# Fitting a minibinder to a DUF1403 protein

A histidine sits amid the helices of this site, with leucines and alanines to one side and a cluster of arginines to the other. The target is a DUF1403 domain-containing protein from Methylobacterium, possibly just one domain of it, and the binder has 67 residues.

Target sequence: MTDPIDPNRSLPASPPALAFPSAPLTWWRTLPPEFLDLTAQRHLRTALLAAPTLRLPGWEAAIRADPAAAIGVALTILAEGVARPGSIDRALSAVLLCAALGDAASRDLLVHVLGRRARRRADLDALRLARRWRGWGHQESSSVIAPGR

Starting binder: MSDFDSDEDQRRLARIALYAASSPDEARQALFDYVHAELPDEADRRRAKRRFDELIEEELRERRRRR

Modelled complex:
């Protein structure tokens, strides 16, 4: 008898971000794109603003969803030889925000990084997530991809 | 080495770097730094850098034709 329009009955895979403030910073590697609705995006923005600053050119623009800045910061972090999980999660969370807003280059970077994670860790969840992002961009945000690309 | 084996993935990376960079030289540098971090072998690094350089040039030609 529970109504399908019950406002408390959200999508089945509500993000676990509500468990602690930094949880959205893991969503680039855990959360399917169909669950990055406006509420999830708001939580992600809040987590990025509260996170420790990356001391790199462009970080302020990246957390404000400038895709070129977010990608540039992420490539710089990924080029560091020693993986620092907190820095990777922060940089890719800025990329995730841009991808959620429809930026095709940001989605392509996520697909690459998730594929890399899947191969290095034999992580089927990362592979599934990479495939979800690849298919997601072609259907919902093709108009955001500039024709001059 | 295996992270750069797919032609599709390499093209994606070149396109991404060009999108984020202020110039083609900046895109090359970002990719070369990433390659250096990912591949420990010098021969593999040289091969990957040459390939990315070629892919960037190809993408720039394609953008001019589409323009």
């Amino acid at each position: 008898m529970t109504d399908p329009i019950d406002p408390n009955r959200s999508l089945p895979a509500s993000p676990p971000a509500l468990a602690f403030p930094s949880a959205p910073l893991t969503w680039w590697r855990t959360l399917p794109p169909e669950f990055l609705d406006l509420t999830a995006q708001r939580h992600l923005r809040t987590a990025l603003l509260a996170a420790p600053t990356l001391r790199l050119p462009g970080w302020e623009a990246a957390i404000r969803a400038d895709p070129a800045a977010a990608i540039g910061v992420a490539l710089t972090i990924l080029a560091e030889g020693v993986a620092r999980p907190g820095s990777i999660d922060r940089a890719l969370s800025a990329v995730l925000l841009c991808a959620a807003l429809g930026d095709a280059a940001s989605r392509d970077l996520l697909v690459h990084v998730l594929g890399r994670r899947a191969r290095r860790r034999a992580d089927l969840d990362a592979l599934r997530l990479a495939r979800r992002w690849r298919g997601w961009g072609h259907q919902e945000s093709s108009s955001v991809i500039a024709p001059g690309r | 080495m295996s992270d750069f084996d797919s032609d599709e993935d390499q093209r994606r990376l070149a396109r991404i770097a060009l999108y984020a960079a202020s110039s083609p030289d900046e895109a090359r540098q970002a990719l070369f730094d990433y390659v250096h971090a990912e591949l420990p072998d010098e021969a593999d690094r040289r091969r990957a850098k040459r390939r990315f350089d070629e892919l960037i040039e190809e993408e720039l030609r394609e953008r001019r034709r589409r323009r």

Every structure and outcome here is computed, and none is measured. Each candidate is compared with the parent sequence, meaning the best design so far.

## The first two helices and the N-terminal loop

What happens when D9E+A20K+Y34G alters both of the binder's first two helices? The calculation strongly disfavors it. In the starting design, binder D9 and Y34 hydrogen-bond to target H112, Y34 also rests against target L78 and A79, and binder A20 lies on target I71. The candidate cannot be placed reliably. Losing the aromatic ring or pushing lysine against a nonpolar surface could each be responsible.

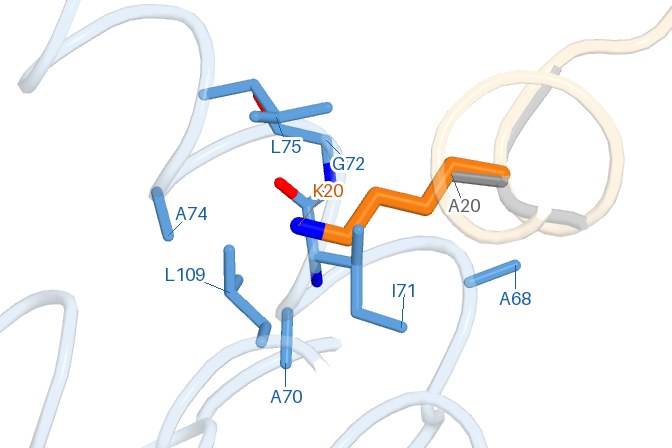
A20K is laid onto the parent's pose near target I71, G72 and L75, with the old side chain gray, the new one orange and target residues blue. These views use one predicted model apiece and draw its polar contacts as dashes; the text counts only contacts that most of the models share.

How does D3P fare in the N-terminal loop? It is strongly favored and becomes the parent sequence. Binder D3 forms salt bridges with target R119 and R120, whereas proline only grazes R119. Elsewhere, binder I16 gains contact with target I71, and binder D9 stops packing against H112. These contacts do not explain so large a gain, though proline may usefully stiffen the loop.

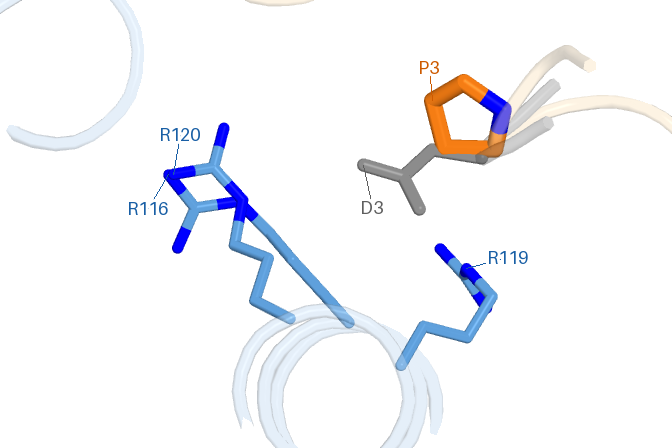
D3P is shown with target R116, R119 and R120.

Can Y19S replace a ring in helix 1 with a small hydroxyl? The calculation favors it, and it is carried forward. The tyrosine covers target P67, I71, D103 and A105 and hydrogen-bonds to D103. Serine merely brushes target A68, I71 and A105, and binder I16 loses its I71 contact. One inference is that the ring's bulk costs more than its contacts repay.

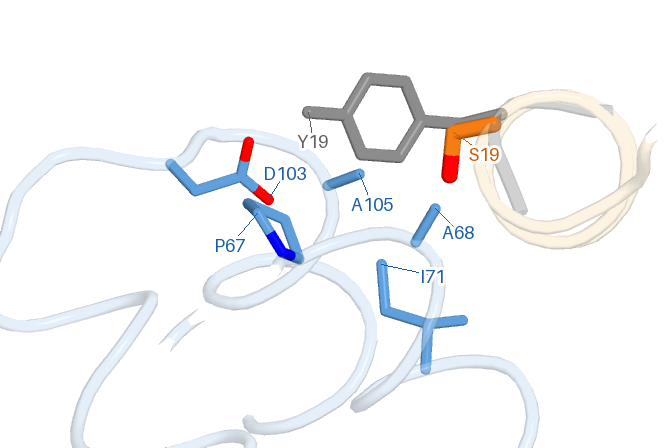
Y19S is shown with target P67, I71, D103 and A105.

## Facing the target's nonpolar surface

Does I16V, one carbon smaller, make a difference? The calculation is indifferent, so the parent stays. Binder I16 sits against target D108 and L109, and valine keeps both while adding I71 and A105. Both side chains are branched and nonpolar, which may make them interchangeable here.

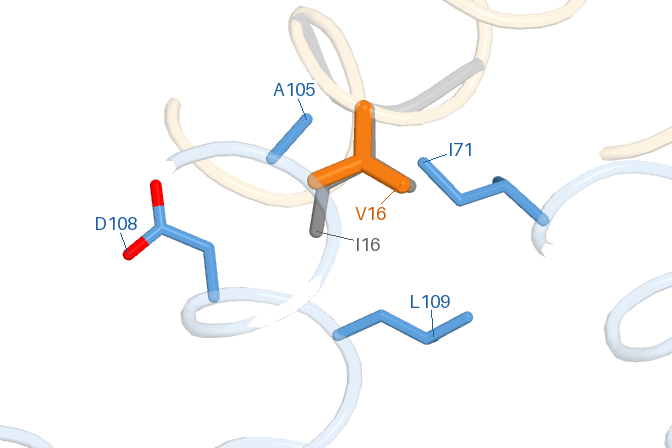
I16V is shown with target I71, A105, D108 and L109.

What about A30V in helix 2? This mutation is strongly disfavored. Binder A30 has no persistent target contact, while valine reaches target L75, and binder Y34 gains a hydrogen bond to target R116. The added contacts do not account for the setback. Valine branches close to the backbone, which may strain the helix or crowd the interface.

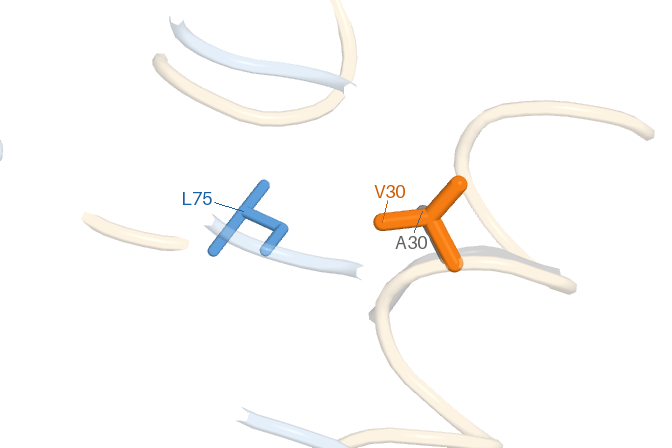
A30V is shown with target L75.

How do A14T+A20G+D33N fare together? The calculation favors the trio, and all three enter the parent sequence. Binder position 14 stays clear of the target, and position 33 skims target A79 before and after losing its charge. Binder A20 presses on target A68 and I71, while glycine lightly touches those two and G72. Removing the methyl may ease the fit, but no mutation can be credited alone.

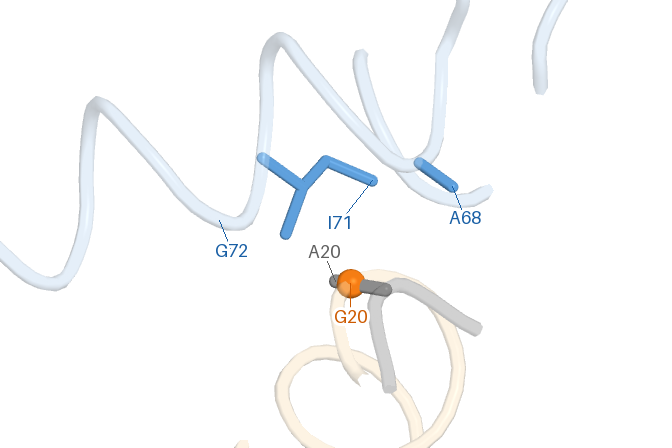
A20G is shown with target A68, I71 and G72.

Can arginine stand in for tyrosine, as in Y34R? The candidate is strongly disfavored. In the parent, binder Y34 lies against target L78 and H112 and hydrogen-bonds to H112 and R116. With arginine, no dependable pose emerges. It probably misses the ring's flat packing surface, and it brings positive charge toward R116.

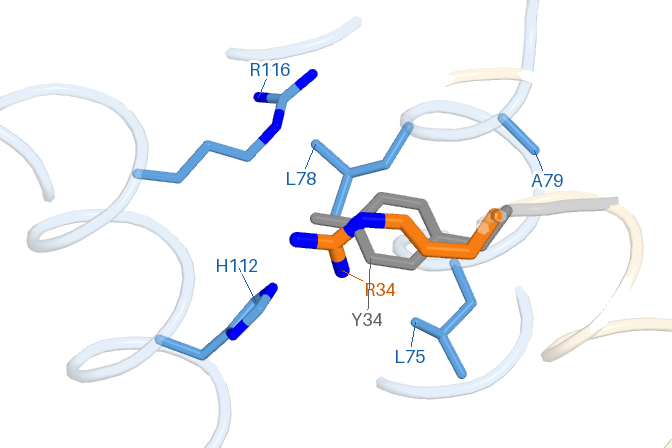
Y34R is laid onto the parent's pose near target L78, H112 and R116.

## Helix 3 and the rim of the interface

Does D53S in helix 3 matter? It is neither favored nor disfavored, and the parent stands. Neither side chain makes lasting contact with the target. Binder R12 newly leans on target R134, with no evident benefit.

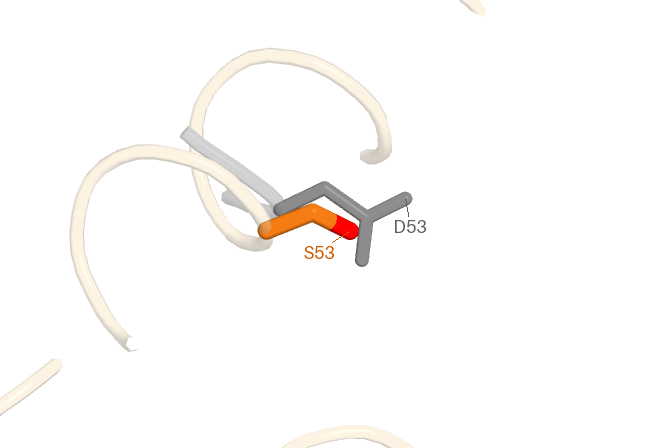
D53S is shown with no target residue close enough to draw.

What does the long side chain of A30R do? The calculation has no preference, so alanine stays. Arginine reaches target G72, where alanine has no steady contact. Since this larger residue is tolerated, valine's problem is probably its shape: arginine is slender near the backbone and can bend away.

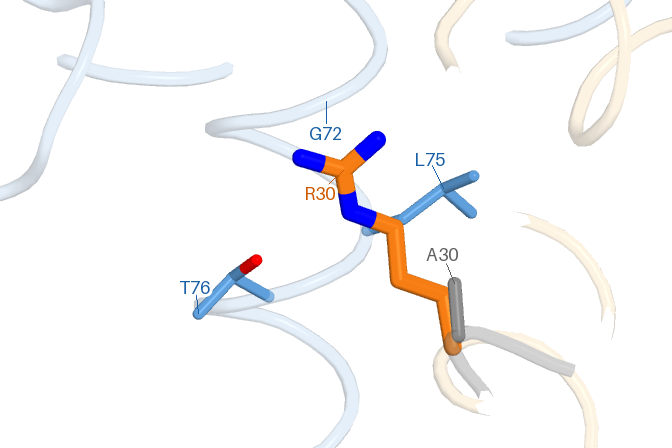
A30R is shown with target G72, L75 and T76.

Does the combination D9E+A30R+D53S change the picture? It comes out level with the parent and is not kept. Binder D9 by now has no steady contact, but the longer glutamate lies against target H112 and hydrogen-bonds to it. Binder R30 again meets target G72, and S53 remains distant. This result suggests that D9E is not the main trouble in D9E+A20K+Y34G, although the parent differs.

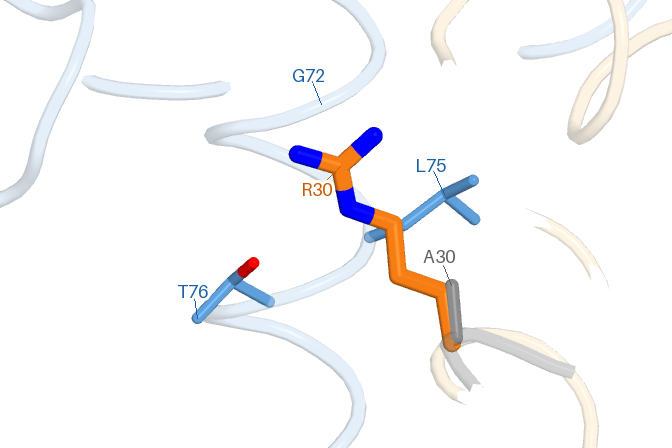
A30R, from the combined candidate, is shown with target G72, L75 and T76.

How is M1N+R12L+I16V received? The calculation again leans neither way, and the parent remains. Asparagine gives up binder M1's faint touch on target R119. Leucine removes binder R12's positive charge from beside target R134 and settles against target D108, while valine preserves the D108 and L109 contacts. Relieving a likely repulsion brings no net gain in this combination.

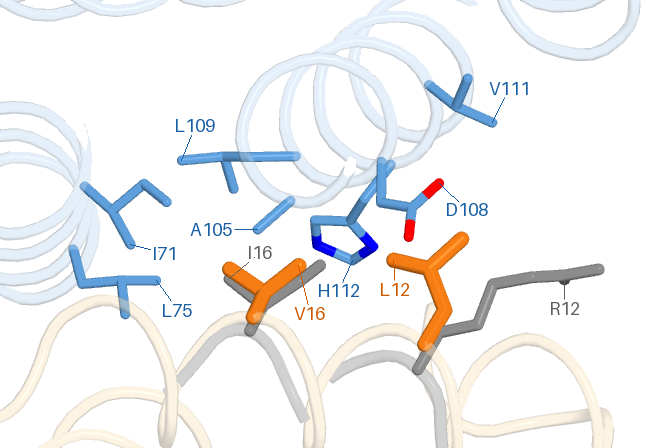
R12L and I16V are shown with target A105, D108, L109 and H112.

## Around the arginines and the histidine

What follows when E38L swaps an acid for a nonpolar residue in helix 2? The calculation strongly disfavors the swap. Binder E38 lies along target R116 and forms salt bridges with R116 and R120. Leucine retains the packing but cannot pair with either charge, and the binder shifts position. These salt bridges, unlike those of binder D3, appear to anchor the pose.

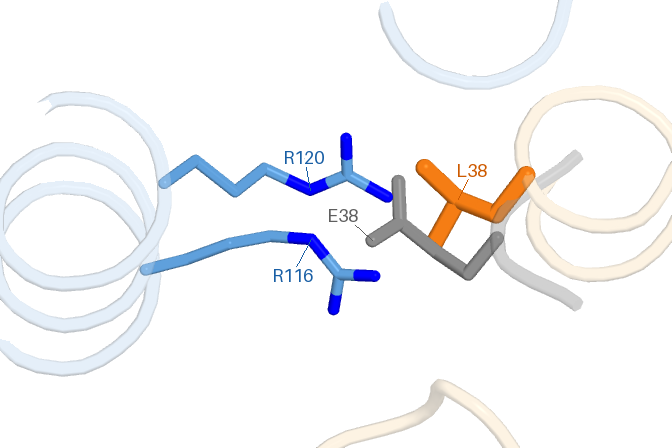
E38L is shown with target R116 and R120.

Is the loop sensitive to S2G? The candidate is no more favored than the parent and is set aside. Binder S2 only just reaches target R119, and glycine loses that contact, which seems to contribute little.

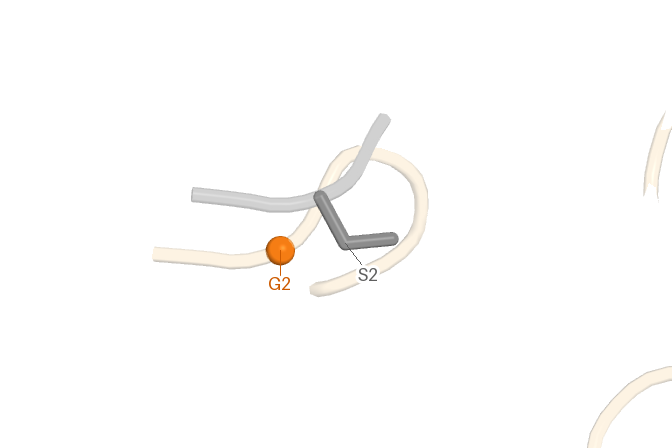
S2G is shown with no target residue close enough to draw.

How does lysine do in Y34K? It is heavily disfavored. No reliable pose remains to replace the tyrosine's contacts with target L78, H112 and R116. Glycine, arginine and lysine all lack the ring and its hydroxyl, the likeliest common explanation, though glycine appears only alongside other mutations.

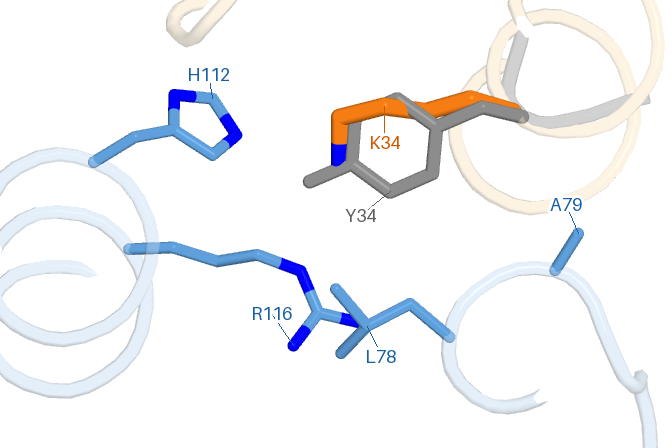
Y34K is laid onto the parent's pose near target L78, H112 and R116.

What comes of L13S+I16K+E38D? The calculation strongly disfavors the set, and the binder's placement becomes uncertain. Serine removes the leucine that rests on target H112, and lysine puts a charge where isoleucine meets target D108 and L109. Aspartate keeps the negative charge but has less reach toward target R116 and R120. Any of these could contribute.

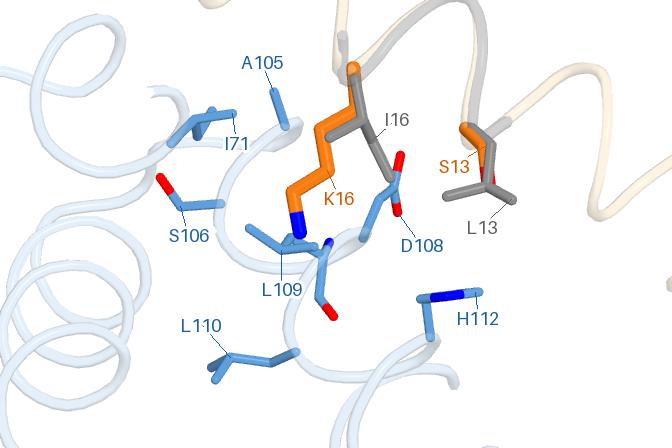
L13S and I16K are laid onto the parent's pose near target D108, L109 and H112.

Is I16M, from one nonpolar residue to another, an even trade? It is strongly disfavored by the calculation. Methionine meets target D108 and L109 just as isoleucine does, so the contacts offer no explanation. Given that valine is tolerated, this spot may need a compact, branched shape.

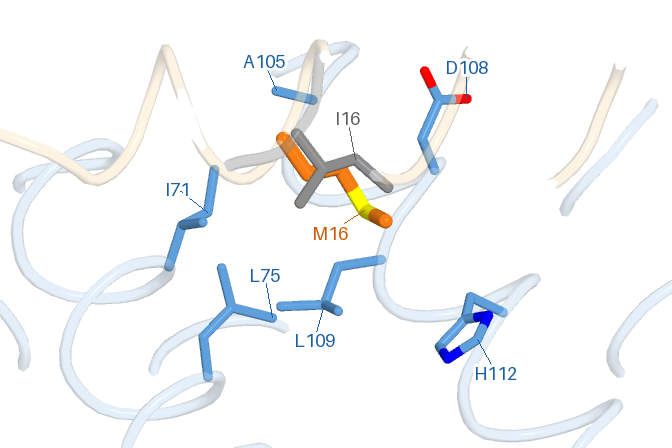
I16M is shown with target I71, D108 and L109.

Where does E8D+I16V+R67A land? The calculation finds little to choose between it and the parent, which stays. Binder positions 8 and 67 have no steady target contact before or after. Valine holds target D108 and L109 and adds A105, while binder R12 comes against target R134. Once more, valine looks like an equal substitute.

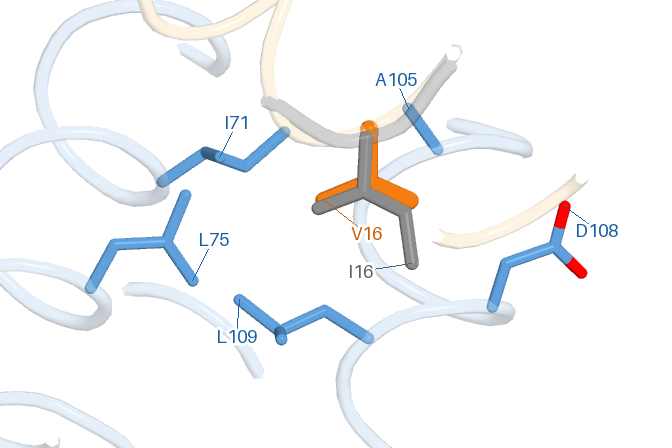
I16V is shown with target A105, D108 and L109.

And what of S2K+L13V+A37V? This combination is strongly disfavored and yields no trustworthy pose. Lysine adds positive charge near target R119, valine shortens binder L13's reach toward target H112, and the other valine adds bulk where binder A37 meets target A79. Their effects cannot be separated.

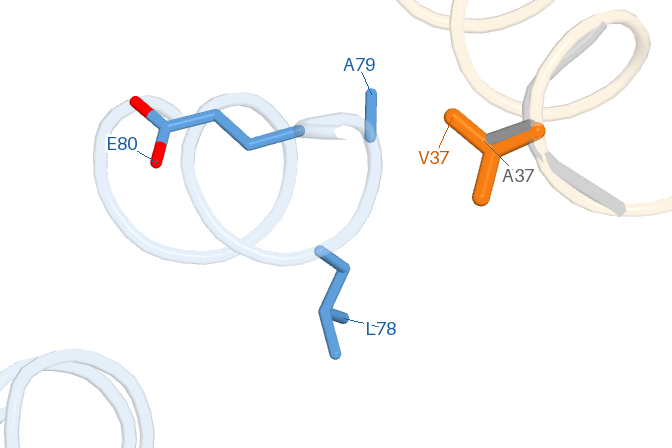
A37V is laid onto the parent's pose near target L78, A79 and E80.

## What this target wants

The best design carries D3P+A14T+Y19S+A20G+D33N. The calculation strongly favors it over the start and models its interface with confidence.

Final binder: MSPFDSDEDQRRLTRIALSGASSPDEARQALFNYVHAELPDEADRRRAKRRFDELIEEELRERRRRR

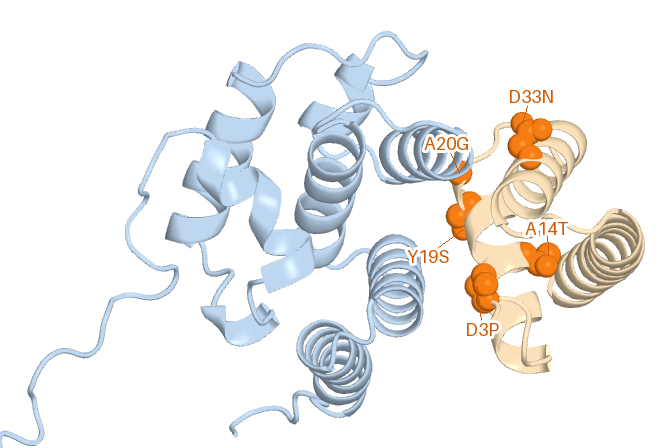
The whole final complex shows the target in pale blue, the binder in pale orange and side chains that differ from the start as orange spheres.

The predictions favor tyrosine at binder position 34, against target L78, H112 and R116, and glutamate at 38, paired with target R116 and R120. Position 16 suits isoleucine or valine against target D108 and L109. Binder L13 on target H112 and binder A37 on target A79 complete the core, although both are changed only in combinations.

Around that core, the predictions favor proline at binder position 3, serine at 19 and, as part of a trio, glycine at 20. They argue against basic residues at 34, leucine at 38, methionine at 16 and valine at 30. Extra contacts at the rim bring no predicted gain, so the priority is to preserve the core and avoid crowding it.